# Designing an antibody Fv against PSPTO_1630

The target is UPF0270 protein PSPTO_1630 from Pseudomonas syringae pv. tomato.

Target sequence: MLIPYDQLEPDTLTRLIEDFVTREGTDNGDETPLQTRVLRVRHALTKGQAVIFFDLESQQCQLMLKHDVPKEFFD

Starting heavy chain (HC) and light chain (LC), each numbered sequentially: VH: QVQLVQSGAEVKKPGSSVKVSCKASGYSDVGYTDSWVRQAPGQGLEWIGGIDTDSGDTNYNAKFQGRVTITVDKSTTTAYMELSSLRSEDTAVYFCARSPHAFKGRAFFVWGQGTTVTVSS VL: DIQMTQSPSSLSASVGDRVTITCKASQSINIYVAWYQQKPGKAPKFLIYAASIKASGVPDRFSGSGSGTDFTLTISSLQPEDFATYFCQQILTSPYTFGQGTKLEIK

Computed backbone of the complex, before any changes:
Amino acid sequence: MLIPYDQLEPDTLTRLIEDFVTREGTDNGDETPLQTRVLRVRHALTKGQAVIFFDLESQQCQLMLKHDVPKEFFD
Amino acid sequence: QVQLVQSGAEVKKPGSSVKVSCKASGYSDVGYTDSWVRQAPGQGLEWIGGIDTDSGDTNYNAKFQGRVTITVDKSTTTAYMELSSLRSEDTAVYFCARSPHAFKGRAFFVWGQGTTVTVSS
Amino acid sequence: DIQMTQSPSSLSASVGDRVTITCKASQSINIYVAWYQQKPGKAPKFLIYAASIKASGVPDRFSGSGSGTDFTLTISSLQPEDFATYFCQQILTSPYTFGQGTKLEIK
């Protein structure tokens, strides 16, 4: 299920954003500071370009780019 | 996949206690609250209380305060609810239910199958 | 404590009907209501989080709406498997109280 980002507890949202930024790594020579990359993801969430997906079966929460989400979840 | 599996039915006498278990199976990497909800025959749902499975902090409905104890055993991923000084009006199906910490509001996303507790003389 | 009052307490309807169940909170709970479906002898099944957010696998005919004190669950075209009891719950603050339930029966 898609959860609006503002329904997450603030500390949980921050952790998901930081995990997403870290998982996308420092590869390809990107020297952008972590804090700047976190702010970019926060803005993407506010614009609907990134979403929070919660899988009811696994009880796991994941930050994803909107275009990576199967279209069936946007109905 | 997370499932909640509860202990079997209980028949108890008034004045005694009952302890119901709720074992989580499957993997989960989010924190949660495990709550207990009961349903008397032909009646609605009543929240009894809950426990933060990480901190062990409990929260009880004032109606049950003093008679209910909710605990968790992290090593077995099992929550327990003990209700003391049983009365006939405590006859009900007792459900465990789970809420992730991550979300505002305490919605119950996963439910156990229920445990019937019958209090009779 | 926040009290949740459901209407109606019971309802007879036919397959294909549009059904509306309402829930009123005794004070504002913003959007913090959940909805559950329960069939006889079964545990409740989670349907809706925060007034309008459907759980995965819930059919499109189910929808929720409302904010403040007034909330609605709608089934747009009733199916045979939808005959059950429906509960609302305020999820804002403990004690997390339920409505008394709405029993939906086949006509």

Nothing here has been measured: structures and binding outcomes alike are computed predictions.

## The heavy-chain loops and their light-chain partners

Q: What does HC His101→Thr/Phe109→Asn do in round 1?

A: It probably impairs predicted binding, so the starting design remains the incumbent. HC Phe109 lies against target Phe54 and Leu56, while HC His101 only grazes target Glu9. Polar asparagine may suit that hydrophobic patch poorly, but the mutant cannot be placed reliably enough to tell.

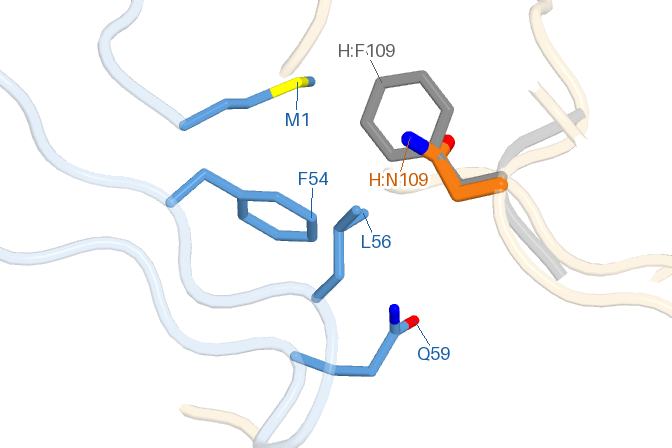
HC Phe109→Asn, with the old side chain gray, the new one orange, and target Met1, Phe54, Leu56 and Gln59 blue. In every panel, a dashed line is a polar contact in that particular model; the text goes by what most predictions agree on, which may be fewer bonds.

Q: How does HC Val30→Leu/LC Ala55→Trp fare in round 2?

A: Predicted binding is essentially unchanged, and neither mutation is kept. LC Trp55 covers target Met1, Ile3, Phe54 and Leu56, where alanine hardly reaches, and HC position 30 stays peripheral. HC Val2 loses its backbone hydrogen bond with target Glu57, perhaps offsetting the added packing.

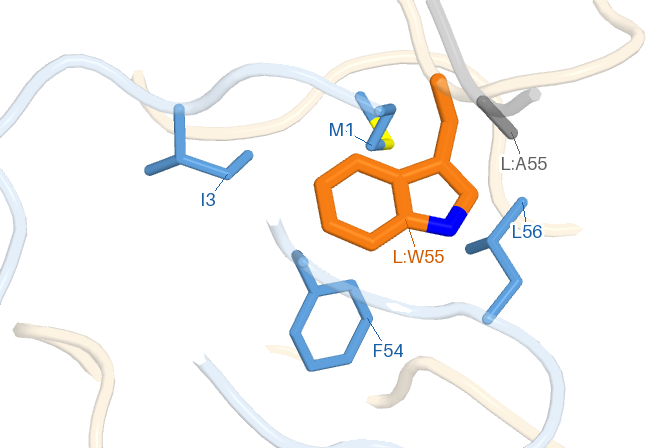
LC Ala55→Trp beside target Met1, Ile3, Phe54 and Leu56.

Q: What follows from HC Tyr32→Thr/LC Ser94→Asp in round 3?

A: The pair is predicted to improve binding and becomes the incumbent. Neither position consistently touches the target, before or after. Nearby, HC Tyr27 and Asp29 gain backbone hydrogen bonds to target Gln60 and Arg15, respectively, suggesting that the first heavy-chain loop settles differently.

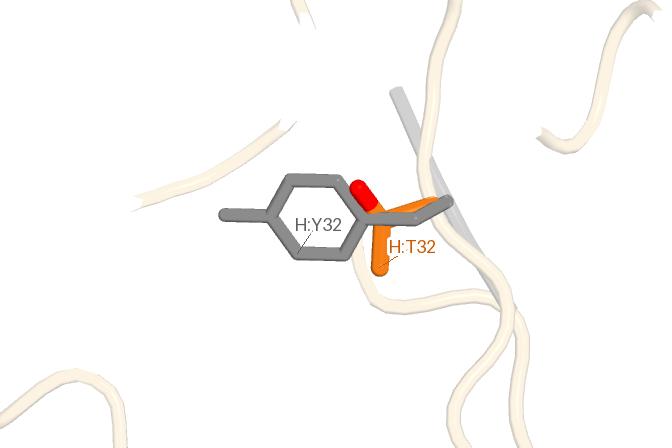
HC Tyr32→Thr, with no target residue close enough to draw.

Q: And HC Arg106→Lys/Phe109→Leu in round 4?

A: Predicted binding is stronger, and both mutations carry forward. HC Leu109 gives up phenylalanine's contact with target Met1 but keeps Phe54 and Leu56, so this patch apparently needs no aromatic partner. Neither side chain at HC position 106 has a lasting contact in this comparison, and the credit cannot be divided.

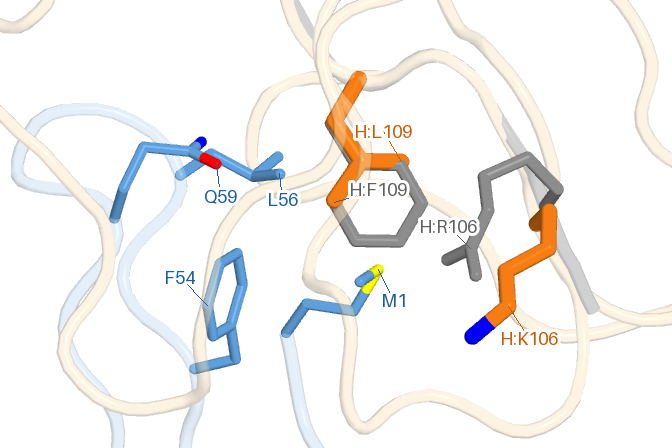
HC Arg106→Lys/Phe109→Leu with target Met1, Phe54, Leu56 and Gln59.

## Loop positions at the rim

Q: Round 5 tries HC Gly31→Lys/His101→Leu. What happens?

A: It scores below the incumbent and is dropped. Both original residues lack steady target contacts, and of the replacements only HC Leu101 brushes target Glu9. Elsewhere, LC Tyr49 loses its hydrogen bond to target Gln7, which may outweigh some new packing.

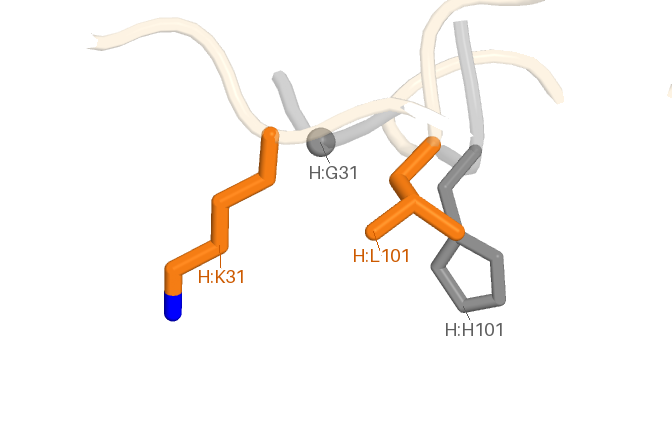
HC Gly31→Lys/His101→Leu, with no target residue in drawing range.

Q: What about HC Gly31→Lys/His101→Leu/LC Asn30→Gly in round 6?

A: This scores about level with the incumbent, which stays. The only difference from round 5 is LC Gly30, and LC Tyr49 now keeps its bond to target Gln7. Glycine seems to compensate indirectly, since neither it nor the original asparagine holds the target.

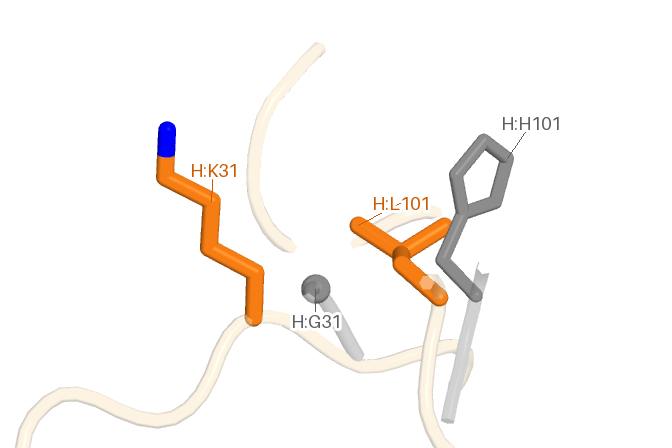
HC Gly31→Lys/His101→Leu in round 6, with no target residue near enough to show.

Q: Where does HC Val30→Trp/LC Ile53→Met land in round 7?

A: It is predicted to weaken binding and is discarded. HC position 30 trades target Cys61 for Thr12, Arg15 and Leu16, while LC position 53 keeps target Pro4 and adds Gln7. HC Lys104 loses its packing against target Asp6, but the contacts offer no clear explanation.

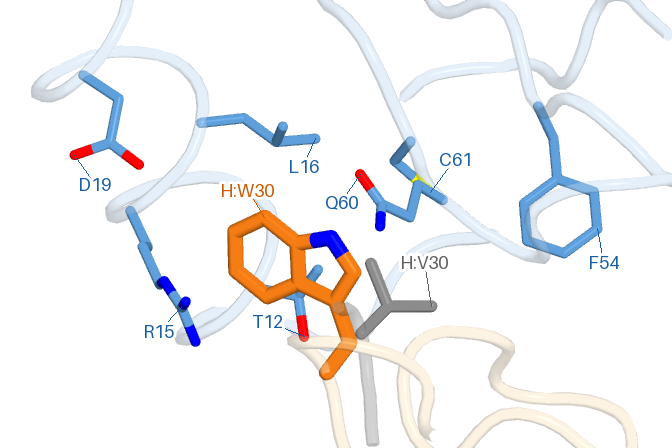
HC Val30→Trp among target residues including Thr12, Arg15, Leu16 and Cys61.

## Around target Leu56, Cys61 and the N-terminus

Q: How does round 8's HC Asp29→Ser/Leu109→Asn compare?

A: It scores far below the incumbent and is rejected. HC Asp29's hydrogen bonds with target Arg15 and Cys61 give way to a serine bond with Gln60. HC Asn109 still meets target Phe54 and Leu56 and adds a hydrogen bond to Gln59, but burying an amide against hydrophobic side chains is plausibly costly.

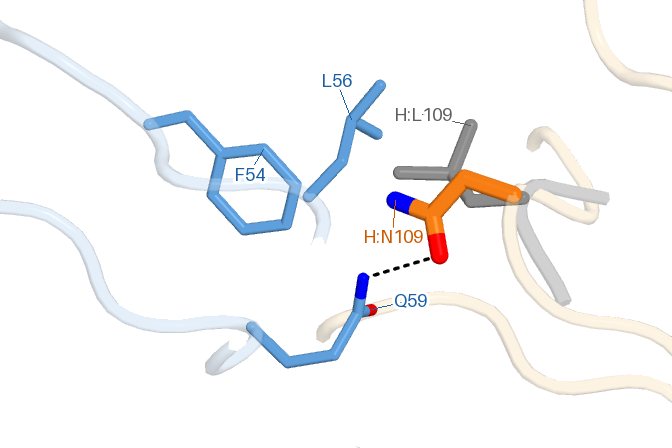
HC Leu109→Asn with target Phe54, Leu56 and Gln59.

Q: What does HC Asp29→Ser/LC Ile31→Thr bring in round 9?

A: Predicted binding is weaker, so the incumbent stands. HC Ser29 retains none of aspartate's contacts, and LC position 31 loses its faint touch on target Gln7. HC Val2 also loses its backbone bond with target Glu57, consistent with a shifted pose.

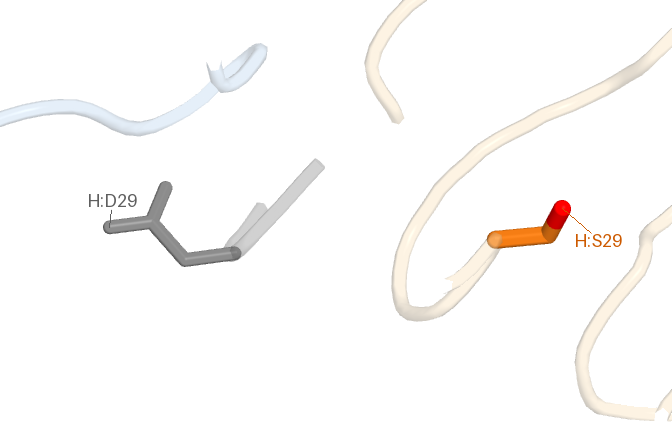
HC Asp29→Ser, with the old binder overlaid on the new pose and no target residue close enough to draw.

Q: Round 10 makes LC Ile31→Tyr/Ser56→Met. With what effect?

A: The pair is predicted to destabilize the complex greatly and is not kept. LC Tyr31 turns a glancing contact with target Gln7 into a hydrogen bond. LC Met56 reaches target Phe53 and Phe73 but forfeits serine's hydrogen bond to the target Met1 backbone, which may be a valuable anchor.

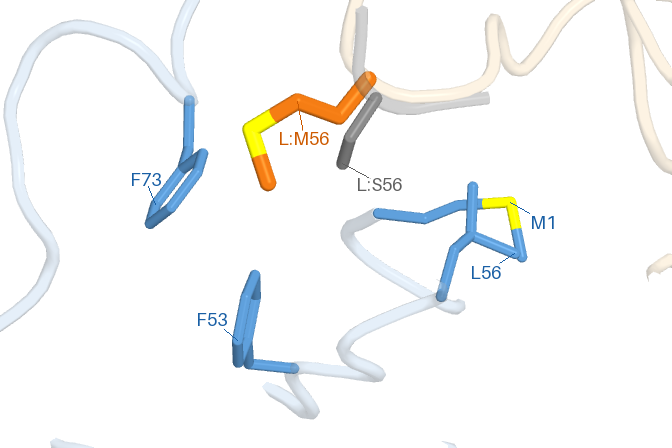
LC Ser56→Met near target Met1, Phe53, Leu56 and Phe73.

## The third heavy-chain loop beside target Glu9

Q: What comes of HC Asp29→Ser/Ala102→Phe in round 11?

A: It is predicted to impair binding and is set aside. HC Phe102 preserves alanine's backbone bond with target Glu9 and contact with Thr12, adding Phe54 and Cys61. However, HC position 29 again loses its hydrogen bonds, and HC Lys104 leaves target Glu9. Either mutation could be responsible.

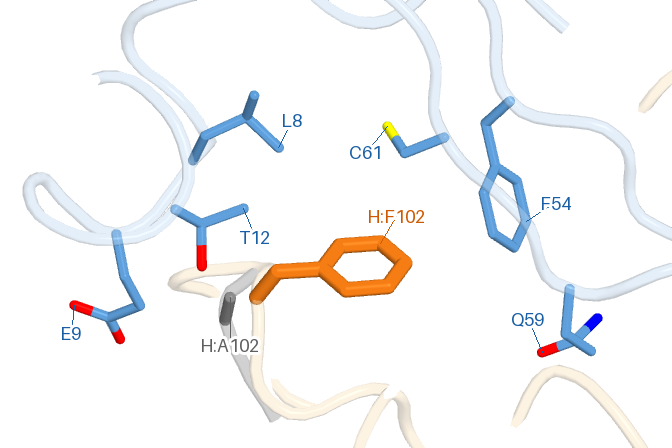
HC Ala102→Phe with target residues including Glu9, Thr12, Phe54 and Cys61.

Q: And HC Asp52→Asn/Ala102→Leu/LC Ile31→Tyr in round 12?

A: Predicted binding is much weaker, leaving the incumbent in place. HC Leu102 also extends to target Phe54 and Cys61, LC Tyr31 bonds to target Gln7, and HC position 52 stays uninvolved. HC Lys104 loses packing against target Asp6 and Glu9, so added bulk may be displacing the loop.

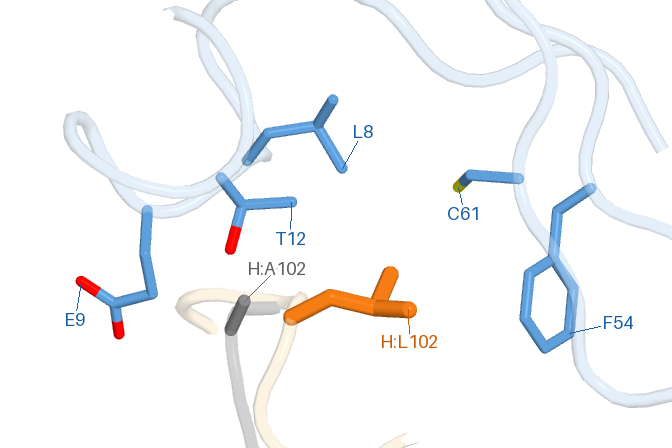
HC Ala102→Leu beside target Leu8, Glu9, Thr12, Phe54 and Cys61.

Q: How does HC Thr33→Val/His101→Leu/LC Asn30→Gly do in round 13?

A: It scores slightly above the incumbent and replaces it. None of the old residues steadily contacts the target, and among the new ones only HC Leu101 skims target Glu9. The contacts do not explain this small gain.

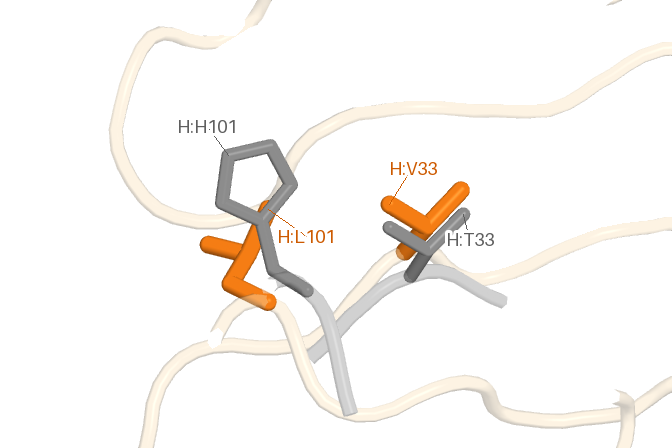
HC Thr33→Val/His101→Leu, with no target residue within drawing distance.

Q: What does HC Ala102→Phe/Leu109→Pro do in round 14?

A: It is predicted to weaken binding sharply and is dropped. HC Phe102 adds target Leu8, Phe54 and Cys61, while HC Pro109 keeps target Leu56 but loses Phe54. The incumbent's salt bridge from HC Lys106 to target Glu9 disappears, as does LC Tyr32's hydrogen bond to target Gln7. Proline's constrained backbone, phenylalanine's bulk, or both may distort the loop.

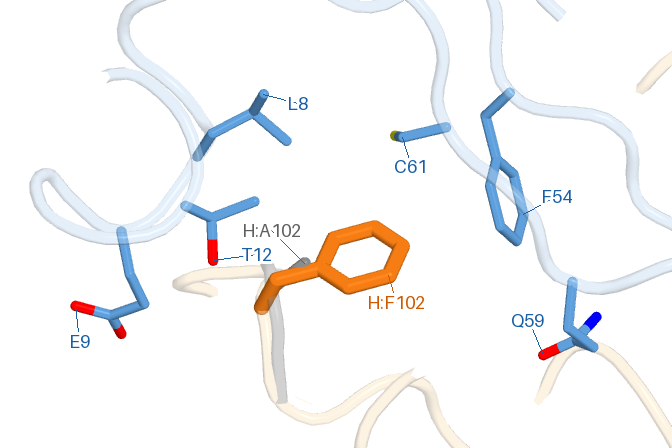
HC Ala102→Phe amid target residues including Leu8, Glu9, Phe54 and Cys61.

## The whole interface

The best design comes from round 13. It carries HC Tyr32→Thr/Thr33→Val/His101→Leu/Arg106→Lys/Phe109→Leu and LC Asn30→Gly/Ser94→Asp. Its predicted binding is far stronger than the starting design's, with moderate confidence in the modelled interface.

Final sequence: VH: QVQLVQSGAEVKKPGSSVKVSCKASGYSDVGTVDSWVRQAPGQGLEWIGGIDTDSGDTNYNAKFQGRVTITVDKSTTTAYMELSSLRSEDTAVYFCARSPLAFKGKAFLVWGQGTTVTVSS VL: DIQMTQSPSSLSASVGDRVTITCKASQSIGIYVAWYQQKPGKAPKFLIYAASIKASGVPDRFSGSGSGTDFTLTISSLQPEDFATYFCQQILTDPYTFGQGTKLEIK

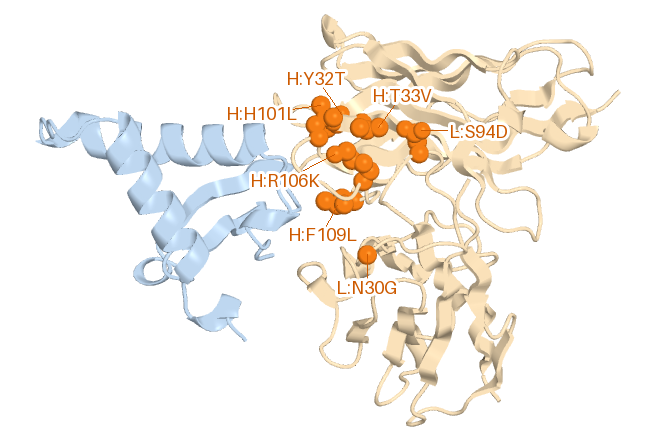
The final complex, with the target pale blue, the binder pale orange and mutated side chains as orange spheres.

The predictions favor an interface centered on the third heavy-chain loop. Nonpolar HC Pro100, Phe103 and Leu109 gather around target Phe54. HC Ala102 and Lys104 pair backbones with target Glu9 and Gln7, and positively charged HC Lys106 meets target Glu9. Around this core, LC Tyr32 and Tyr49 hydrogen-bond to target Gln7, LC Phe46 covers target Met1 and Leu56, and HC Val2 holds the target Glu57 backbone.

Because the mutations come in groups, individual preferences remain inferences. The predictions lean toward a small residue at HC 102, a hydrophobic leucine at HC 109, aspartate at HC 29 and a hydrogen-bonding serine at LC 56. They disfavor designs with asparagine or proline at HC 109, serine at HC 29, or extra bulk at HC 102 or LC 56, even when the larger side chain touches more of the target.